Target, a NusG domain-containing protein from Demequina: MSRHRKASIVATTFAAVALAGCTDAGGLEIMNETDAGIEVNVDGIVDMVEPYGGVIYLDHGCTEGDVTITLADGTNLSVVGPVCPPDRIVVRDGAAALVTPASDG

Starting minibinder: MKFLKIKLNRKIVEIDGKEYMEYKFDVYFYDEDEPEDEIPVVQIIIKSKDLGFSDEELDKIIELVKSIVEEFVEKGLIEGKLEEVVINN

Backbone model:
């Protein structure tokens, strides 16, 4: 059981940083990790996201519906909503994935 | 060594009768010996419902953008070292 003790030590260090780090405004994040522009639609807010870029909607909260993404080739992707901070949408390899930040207990 | 610098633009935009403050952060390669091209390597857009952001909230937004750029470097999506240089528009 020695592995859980070592993991606890590391988690303690990061927990201290997290307590001091309530500096992130928090927002709905959509990242474009592709080499082509994408169009994102969040509750009717449409933005063009350049290659290797992103859009963040501060103080938006959860989406009312699905988040839709249109790739450069016209392909439509959908992330089933509501999508809530701190979850992040990452567009990569022709797909959109919902990524939840790791939370160690 | 390649250095990265960040340029900030902001404006009020209207979507469906609602106003937002739009922050656009363009990240460029910077070489002290050569003028940089005006083509960004990363572009981050931030929209906020709060039209009267304080300097303190702006600093928090800048730190968020810095952390995103550093993540892209760590993932190998872009190359460079982020300089703490923000050029006002």
């Amino acid at each position: 059981m020695s592995r859980h003790r070592k993991a606890s030590i590391v988690a303690t260090t990061f927990a201290a940083v997290a307590l001091a780090g309530c500096t992130d405004a928090g927002g709905l994040e959509i990242m474009n990790e592709t080499d082509a522009g994408i169009e994102v639609n969040v509750d009717g807010i449409v933005d063009m996201v350049e290659p290797y870029g992103g859009v963040i909607y501060l103080d938006h909260g959860c989406t009312e519906g699905d988040v839709t993404i249109t790739l450069a080739d016209g392909t439509n992707l959908s992330v089933v909503g509501p999508v809530c901070p701190p979850d992040r949408i990452v567009v990569r390899d022709g797909a959109a994935a919902l990524v939840t930040p790791a939370s160690d207990g | 060594m390649k250095f990265l610098k960040i340029k900030l633009n902001r404006k009020i935009v209207e979507i469906d009768g609602k106003e937002y403050m739009e922050y656009k952060f363009d990240v460029y390669f910077y070489d002290e010996d050569e003028p940089e091209d005006e083509i960004p390597v990363v572009q981050i857009i931030i929209k906020s419902k709060d039209l009267g952001f304080s300097d303190e909230e702006l600093d928090k937004i800048i730190e968020l953008v810095k952390s995103i750029v550093e993540e892209f470097v760590e993932k190998g999506l872009i190359e460079g070292k982020l300089e703490e240089v923000v050029i006002n528009n």

All structures and binding outcomes here are computed predictions, with no experimental measurements behind them.

## Mutant 1

Q: Binder Tyr20, in strand 2, only grazes target Ile45. What does Tyr20 to Gln do?

A: Predicted binding is essentially unchanged, so the starting design remains the running best. Gln20 makes no lasting contact, and the ring seems to have contributed little.

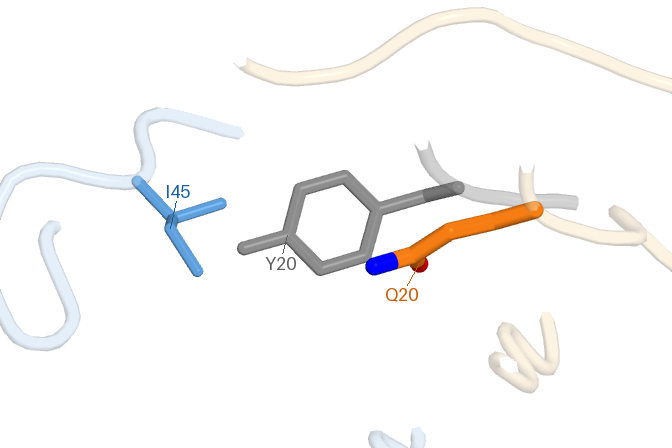
Tyr20 to Gln beside target Ile45, with the old side chain gray, the new one orange and the target blue. Here and below, any dashes link polar atoms that lie close in one sampled model; the discussion ignores those that don't recur across predictions.

## Mutant 2

Q: In the binder's loops, Asp16 brushes target Gly44 and Leu77 rests against target Glu33 and Tyr52. In helix 1, Lys75 forms a salt bridge with Glu33, near target Arg88. What follows from Asp16 to Ala, Lys75 to Arg and Leu77 to Ala?

A: The trio is predicted to diminish binding and is dropped. Ala16 has no stable contact, Ala77 keeps only Tyr52, and Arg75 loses the bridge and lies near the positive target Arg92. Poorer contact with Glu33 may be responsible, though no mutation is tested alone.

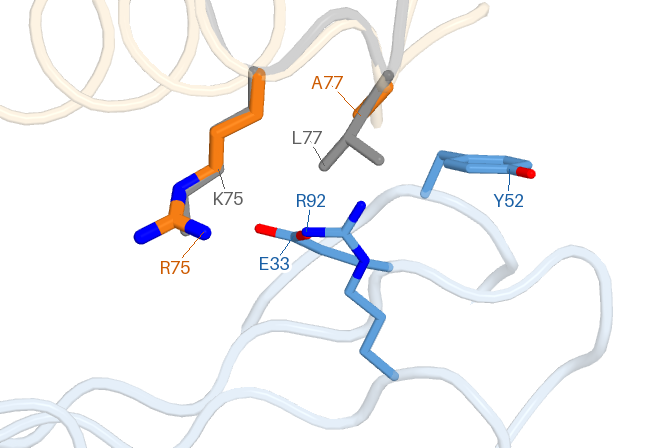
Lys75 to Arg and Leu77 to Ala near target Glu33, Tyr52 and Arg92, with the old binder overlaid on the new pose.

## Mutant 3

Q: Binder Glu71, in helix 1, pairs with target Arg88 but sits near the negative target Glu33. How does Glu71 to Asp fare?

A: It leaves predicted binding about level and is not kept. The shorter acid loses the salt bridge while staying near Glu33, suggesting that this bridge matters little.

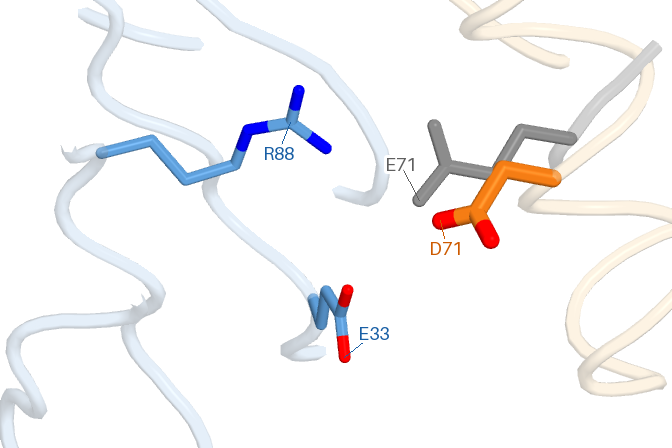
Glu71 to Asp with target Glu33 and Arg88.

## Mutant 4

Q: Binder Lys47, in strand 3, bridges to target Asp47, lies against Tyr57 and shares backbone hydrogen bonds with Ile56 and Leu58. Binder Leu64, in helix 1, skims target Glu29 and Ile56, while binder Glu71 pairs with target Arg88. What comes of Lys47 to Asp, Leu64 to Val and Glu71 to Leu?

A: This mutant is set aside because it is predicted to diminish binding. The binder docks differently, and none of the new residues holds a contact. An acid facing target Asp47 plausibly repels it, but the other mutations may contribute.

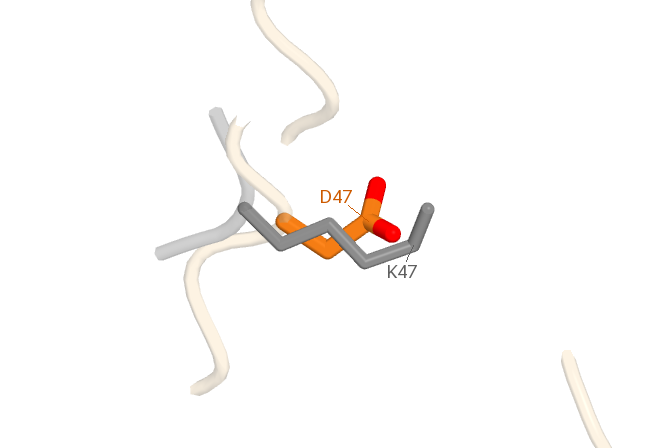
Lys47 to Asp, with the old binder overlaid on the new pose and no target residue near enough to draw.

## Mutant 5

Q: Binder loop residue Lys49 grazes target Leu58 and Asp59. On helix 1, Ile68 meets target Met31 and Ile56, and Lys75 bridges to target Glu33. What happens with Lys49 to Leu, Ile68 to Met and Lys75 to Ile?

A: Together they are predicted to diminish binding sharply, and the running best stands. Leu49 touches Asp59 and makes a backbone hydrogen bond to it, Met68 keeps both partners, and Ile75 has none. The lost Glu33 bridge is a likely cause, although it is not isolated.

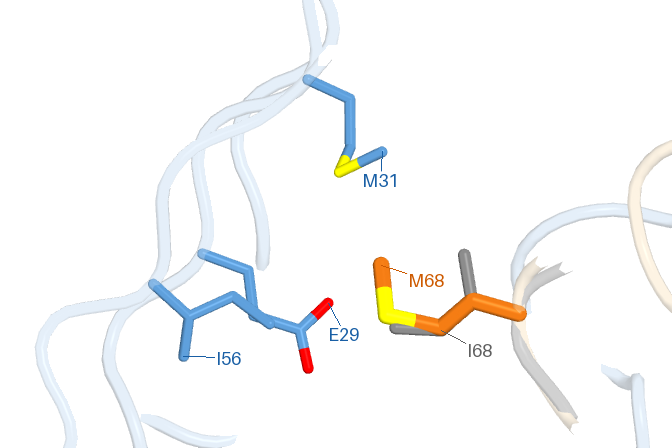
Ile68 to Met near target Glu29, Met31 and Ile56, with the old binder overlaid on the new pose.

## Mutant 6

Q: Binder Val42, in strand 3, lightly touches target Tyr52 and Gly53. What is the effect of Val42 to Met?

A: The mutation is predicted to boost binding, giving a new running best. Met42 itself still makes only glancing contact. Elsewhere, binder Leu64 settles against target Ile56, and binder Phe72 trades target Gly53 for Glu33, so the benefit may be indirect.

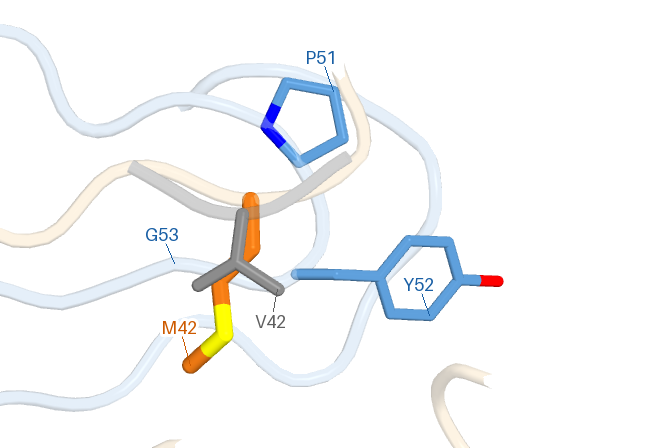
Val42 to Met with target Pro51, Tyr52 and Gly53.

## Mutant 7

Q: Binder Lys49 now rests on target Asp59. On helix 1, Ile61 contacts target Leu58, and Phe72 contacts target Met31, Glu33 and Tyr52. How do Lys49 to Arg, Ile61 to Met and Phe72 to Met compare?

A: Predicted binding hardly moves, and none is kept. Arg49 lets go, Met61 only brushes Leu58, and Met72 retains just Tyr52. New packing of binder Met42 against target Tyr52, and binder Ile44 against target Met31, may compensate.

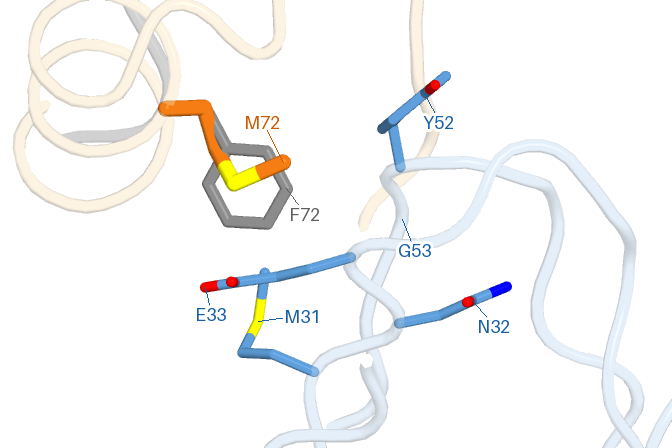
Phe72 to Met with target Met31, Glu33 and Tyr52.

## Mutant 8

Q: The side chain of binder Lys47 lies along target Tyr57 and pairs with target Asp47. What does Lys47 to Tyr do?

A: Binding is predicted to stay similar, so lysine remains. Tyr47 hydrogen-bonds to Asp47, packs against it and target Val55 and Tyr57, and preserves the backbone pairing. These contacts apparently stand in for the salt bridge.

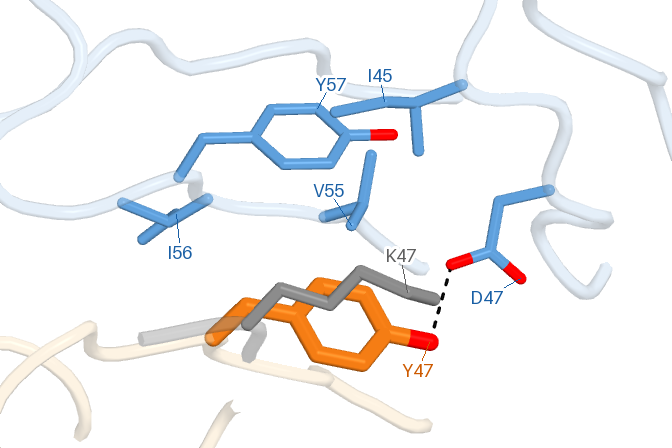
Lys47 to Tyr with target Asp47, Val55 and Tyr57.

## Mutant 9

Q: Binder Ile61 sits against target Leu58. Does Ile61 to Val matter?

A: Little change in binding is predicted, and the running best stays. The smaller valine scarcely reaches Leu58, so close packing here appears dispensable.

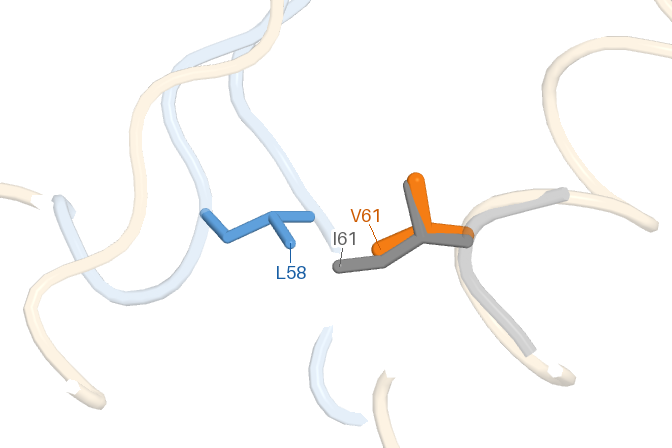
Ile61 to Val beside target Leu58.

## Mutant 10

Q: Binder Lys47 and Lys75 bridge to target Asp47 and Glu33 respectively, while binder Phe72 covers target Met31, Glu33 and Tyr52. What results from Lys47 to Arg, Phe72 to Val and Lys75 to Leu?

A: The combination is predicted to diminish binding greatly and is discarded. Arg47 preserves the lysine's contacts, but the binder shifts, Val72 has no stable partner, and Leu75 merely grazes target Ala7. The two helix mutations probably explain the loss, though their shares cannot be separated.

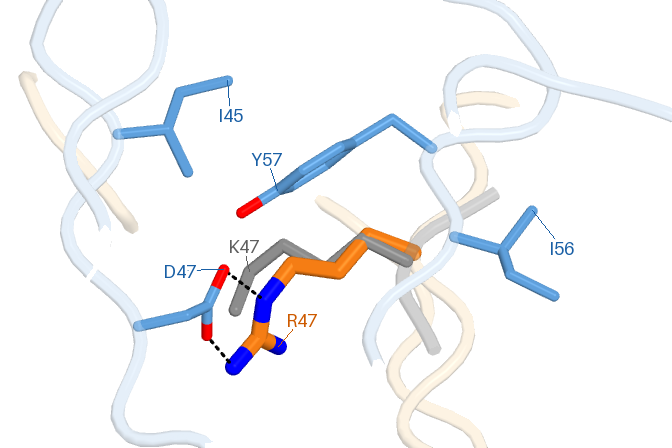
Lys47 to Arg with target Ile45, Asp47, Ile56 and Tyr57.

## Mutant 11

Q: Binder Lys49 leans on target Asp59. What about Lys49 to Ile?

A: With predicted binding about the same, the mutation is not adopted. Ile49 loses the contact, which suggests that this loop side chain adds little.

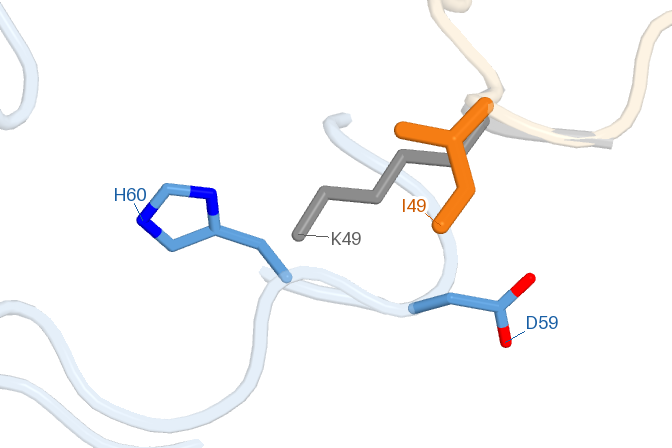
Lys49 to Ile with target Asp59 and His60.

## Mutant 12

Q: Binder Phe53 lies in a loop and has no consistent contact with the target. How does Phe53 to Pro fare?

A: Proline is predicted to boost binding and joins the running best. It has no target partner either, so contacts do not explain the gain. Proline restricts the backbone and might steady the loop.

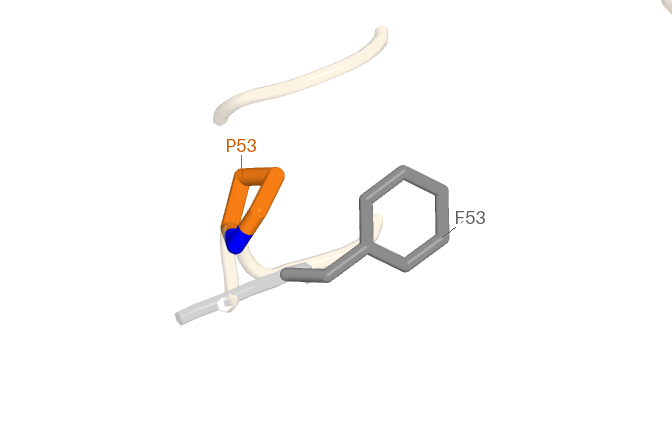
Phe53 to Pro, with the old binder overlaid on the new pose and no target residue near enough to draw.

## Mutant 13

Q: Binder Met42 just reaches target Tyr52 and Gly53. What does Met42 to Gln change?

A: Predicted binding holds level, so the running best keeps methionine. Gln42 hydrogen-bonds to the Tyr52 backbone, and binder Ile68 replaces Leu64 against target Ile56. Binder Ile44 loses target Gly54, and these gains and losses may cancel.

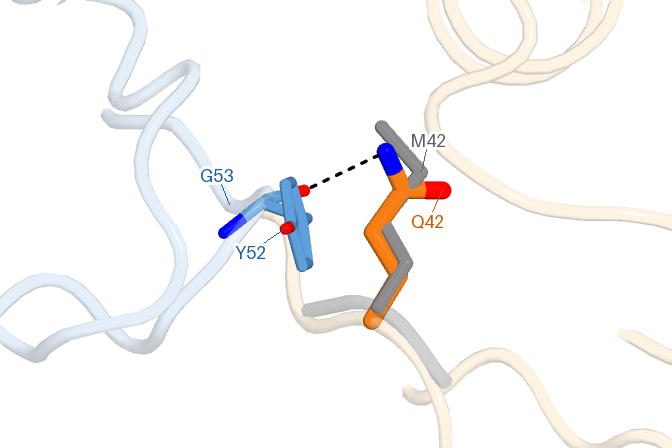
Met42 to Gln with target Tyr52 and Gly53.

## Mutant 14

Q: Binder Leu64 makes hydrophobic contact with target Ile56. What follows from Leu64 to Arg?

A: No appreciable change in binding is predicted, and leucine stays. Arg64 forms a salt bridge with target Glu29, perhaps offset by the lost packing and the nearby positive charge of target Arg88.

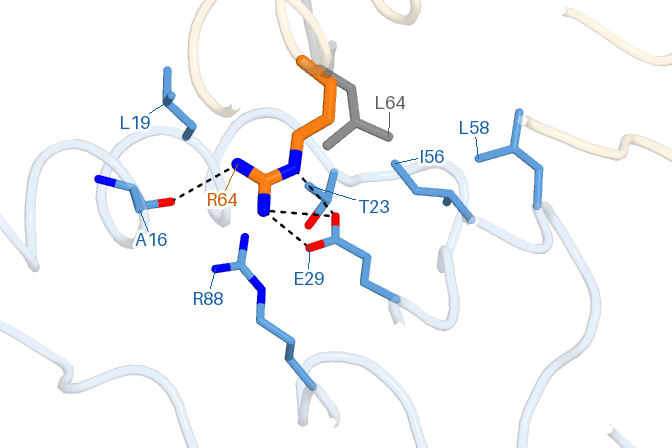
Leu64 to Arg among target residues including Glu29, Ile56 and Arg88.

## Mutant 15

Q: Binder Val41, in strand 3, skims target Pro51 and Tyr52. What is the effect of Val41 to Trp?

A: Tryptophan is predicted to diminish binding and is left out. It gains no firmer contact, while binder Ile44 loses its packing against target Gly53 and Gly54. The bulky ring may disturb how the strand sits.

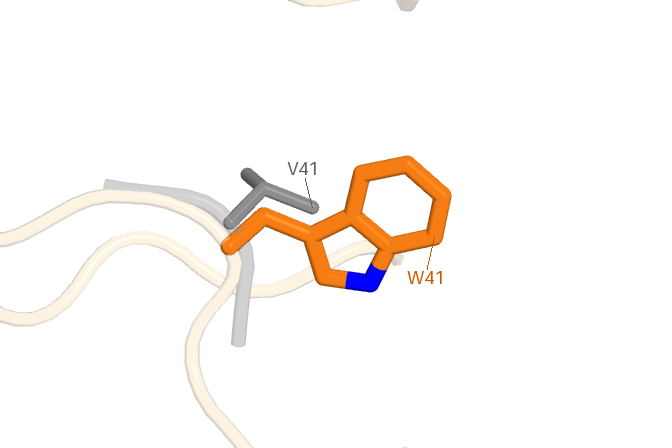
Val41 to Trp, with no target residue near enough to draw.

## Mutant 16

Q: Binder Asp16 brushes target Gly44, binder Phe29 in strand 2 has no stable target partner, and binder Met42 grazes target Tyr52 and Gly53. What comes of Asp16 to Asn, Phe29 to Gln and Met42 to Gln?

A: The set is predicted to boost binding, and all three enter the running best. Asn16 and Gln42 hydrogen-bond to the backbones of Gly44 and Tyr52 respectively, while Gln29 stays out of contact. Binder Ile15 also gains packing against target Ile45. Since Gln42 alone makes little difference, the gain probably needs at least one of the other mutations.

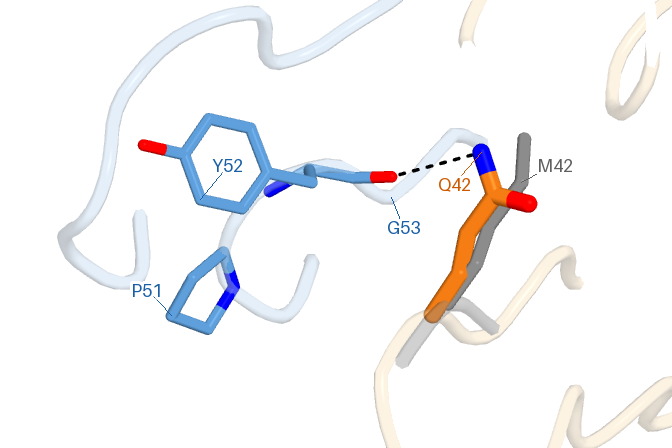
Met42 to Gln with target Pro51, Tyr52 and Gly53.

## Mutant 17

Q: Binder Phe72 nestles against target Met31, Glu33 and Tyr52. How does Phe72 to Tyr compare?

A: The two are predicted to bind about equally, so phenylalanine remains. Tyr72 keeps the packing and adds hydrogen bonds to the backbones of target Asn32 and Gly53. These may only repay the cost of removing the hydroxyl from water.

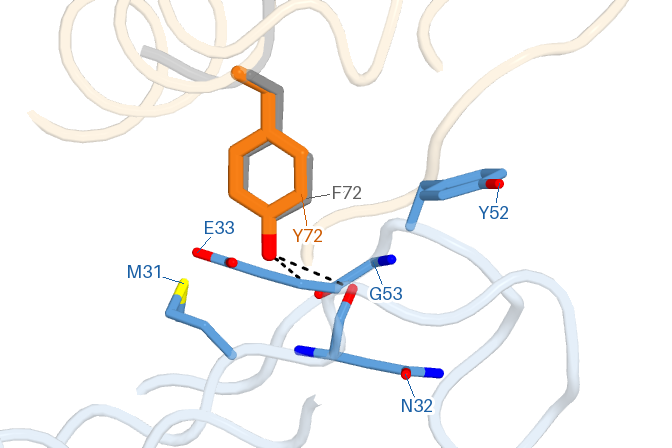
Phe72 to Tyr with target Met31, Asn32, Glu33, Tyr52 and Gly53.

## Mutant 18

Q: Binder Glu71 bridges to target Arg88 and lies near target Glu33. What does the charge reversal Glu71 to Arg do?

A: It leaves predicted binding much as before and is not kept. Arg71 bridges to target Glu29 and lies against Arg88 despite their like charges. This mixed patch seems to offer either charge both attraction and repulsion.

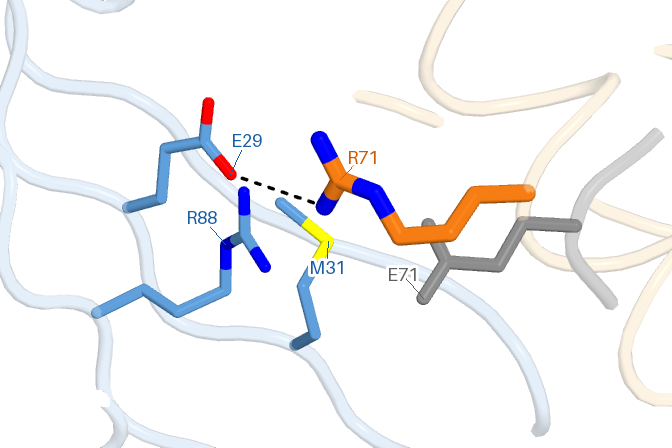
Glu71 to Arg with target Glu29, Met31 and Arg88.

## The overall best

The best design is mutant 16: MKFLKIKLNRKIVEINGKEYMEYKFDVYQYDEDEPEDEIPVQQIIIKSKDLGPSDEELDKIIELVKSIVEEFVEKGLIEGKLEEVVINN

Relative to the start, it carries Asp16 to Asn, Phe29 to Gln, Val42 to Gln (by way of Met) and Phe53 to Pro. Together these are predicted to boost binding greatly, and the interface is modelled with confidence.

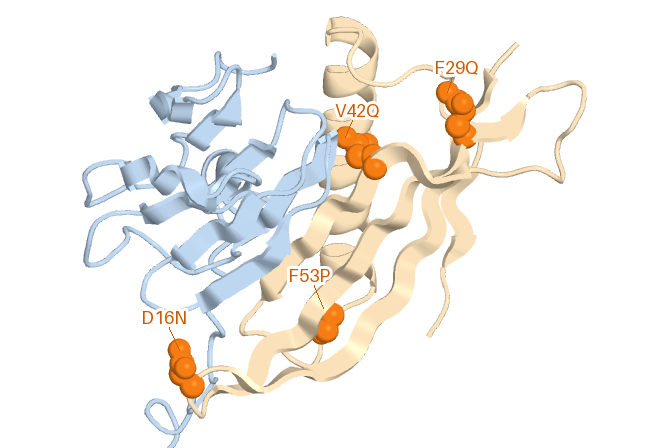
The final complex, with the target pale blue, the binder pale orange and side chains that differ from the start as orange spheres.

## What this target wants

The predictions favor a binder strand that pairs with the target's backbone, joining binder Gln43, Ile45 and Lys47 to target Gly54, Ile56 and Leu58. Binder position 47 suits a side chain that can bond to target Asp47 and lie along Tyr57, as lysine and tyrosine do. Alongside, hydrophobic binder Ile46, Ile61 and Ile68 cover target Met31, Ile56 and Leu58.

Around target Glu33 and Tyr52, the favored binder has a large residue at 72, leucine at 77 and lysine at 75. Every mutant replacing Lys75 is predicted to diminish binding, although each carries other mutations. Proline at binder position 53 is also favored, as is the combination of amides at 16, 29 and 42. Positions 20, 49, 61, 64 and 71 tolerate the single mutations tried, and an extra hydrogen bond or salt bridge does not by itself ensure a predicted gain.

The predictions argue against tryptophan at binder position 41. Less directly, because the evidence comes from combined mutations, they argue against an acid facing target Asp47, small side chains at binder positions 72 and 77, and giving up the salt bridge to target Glu33.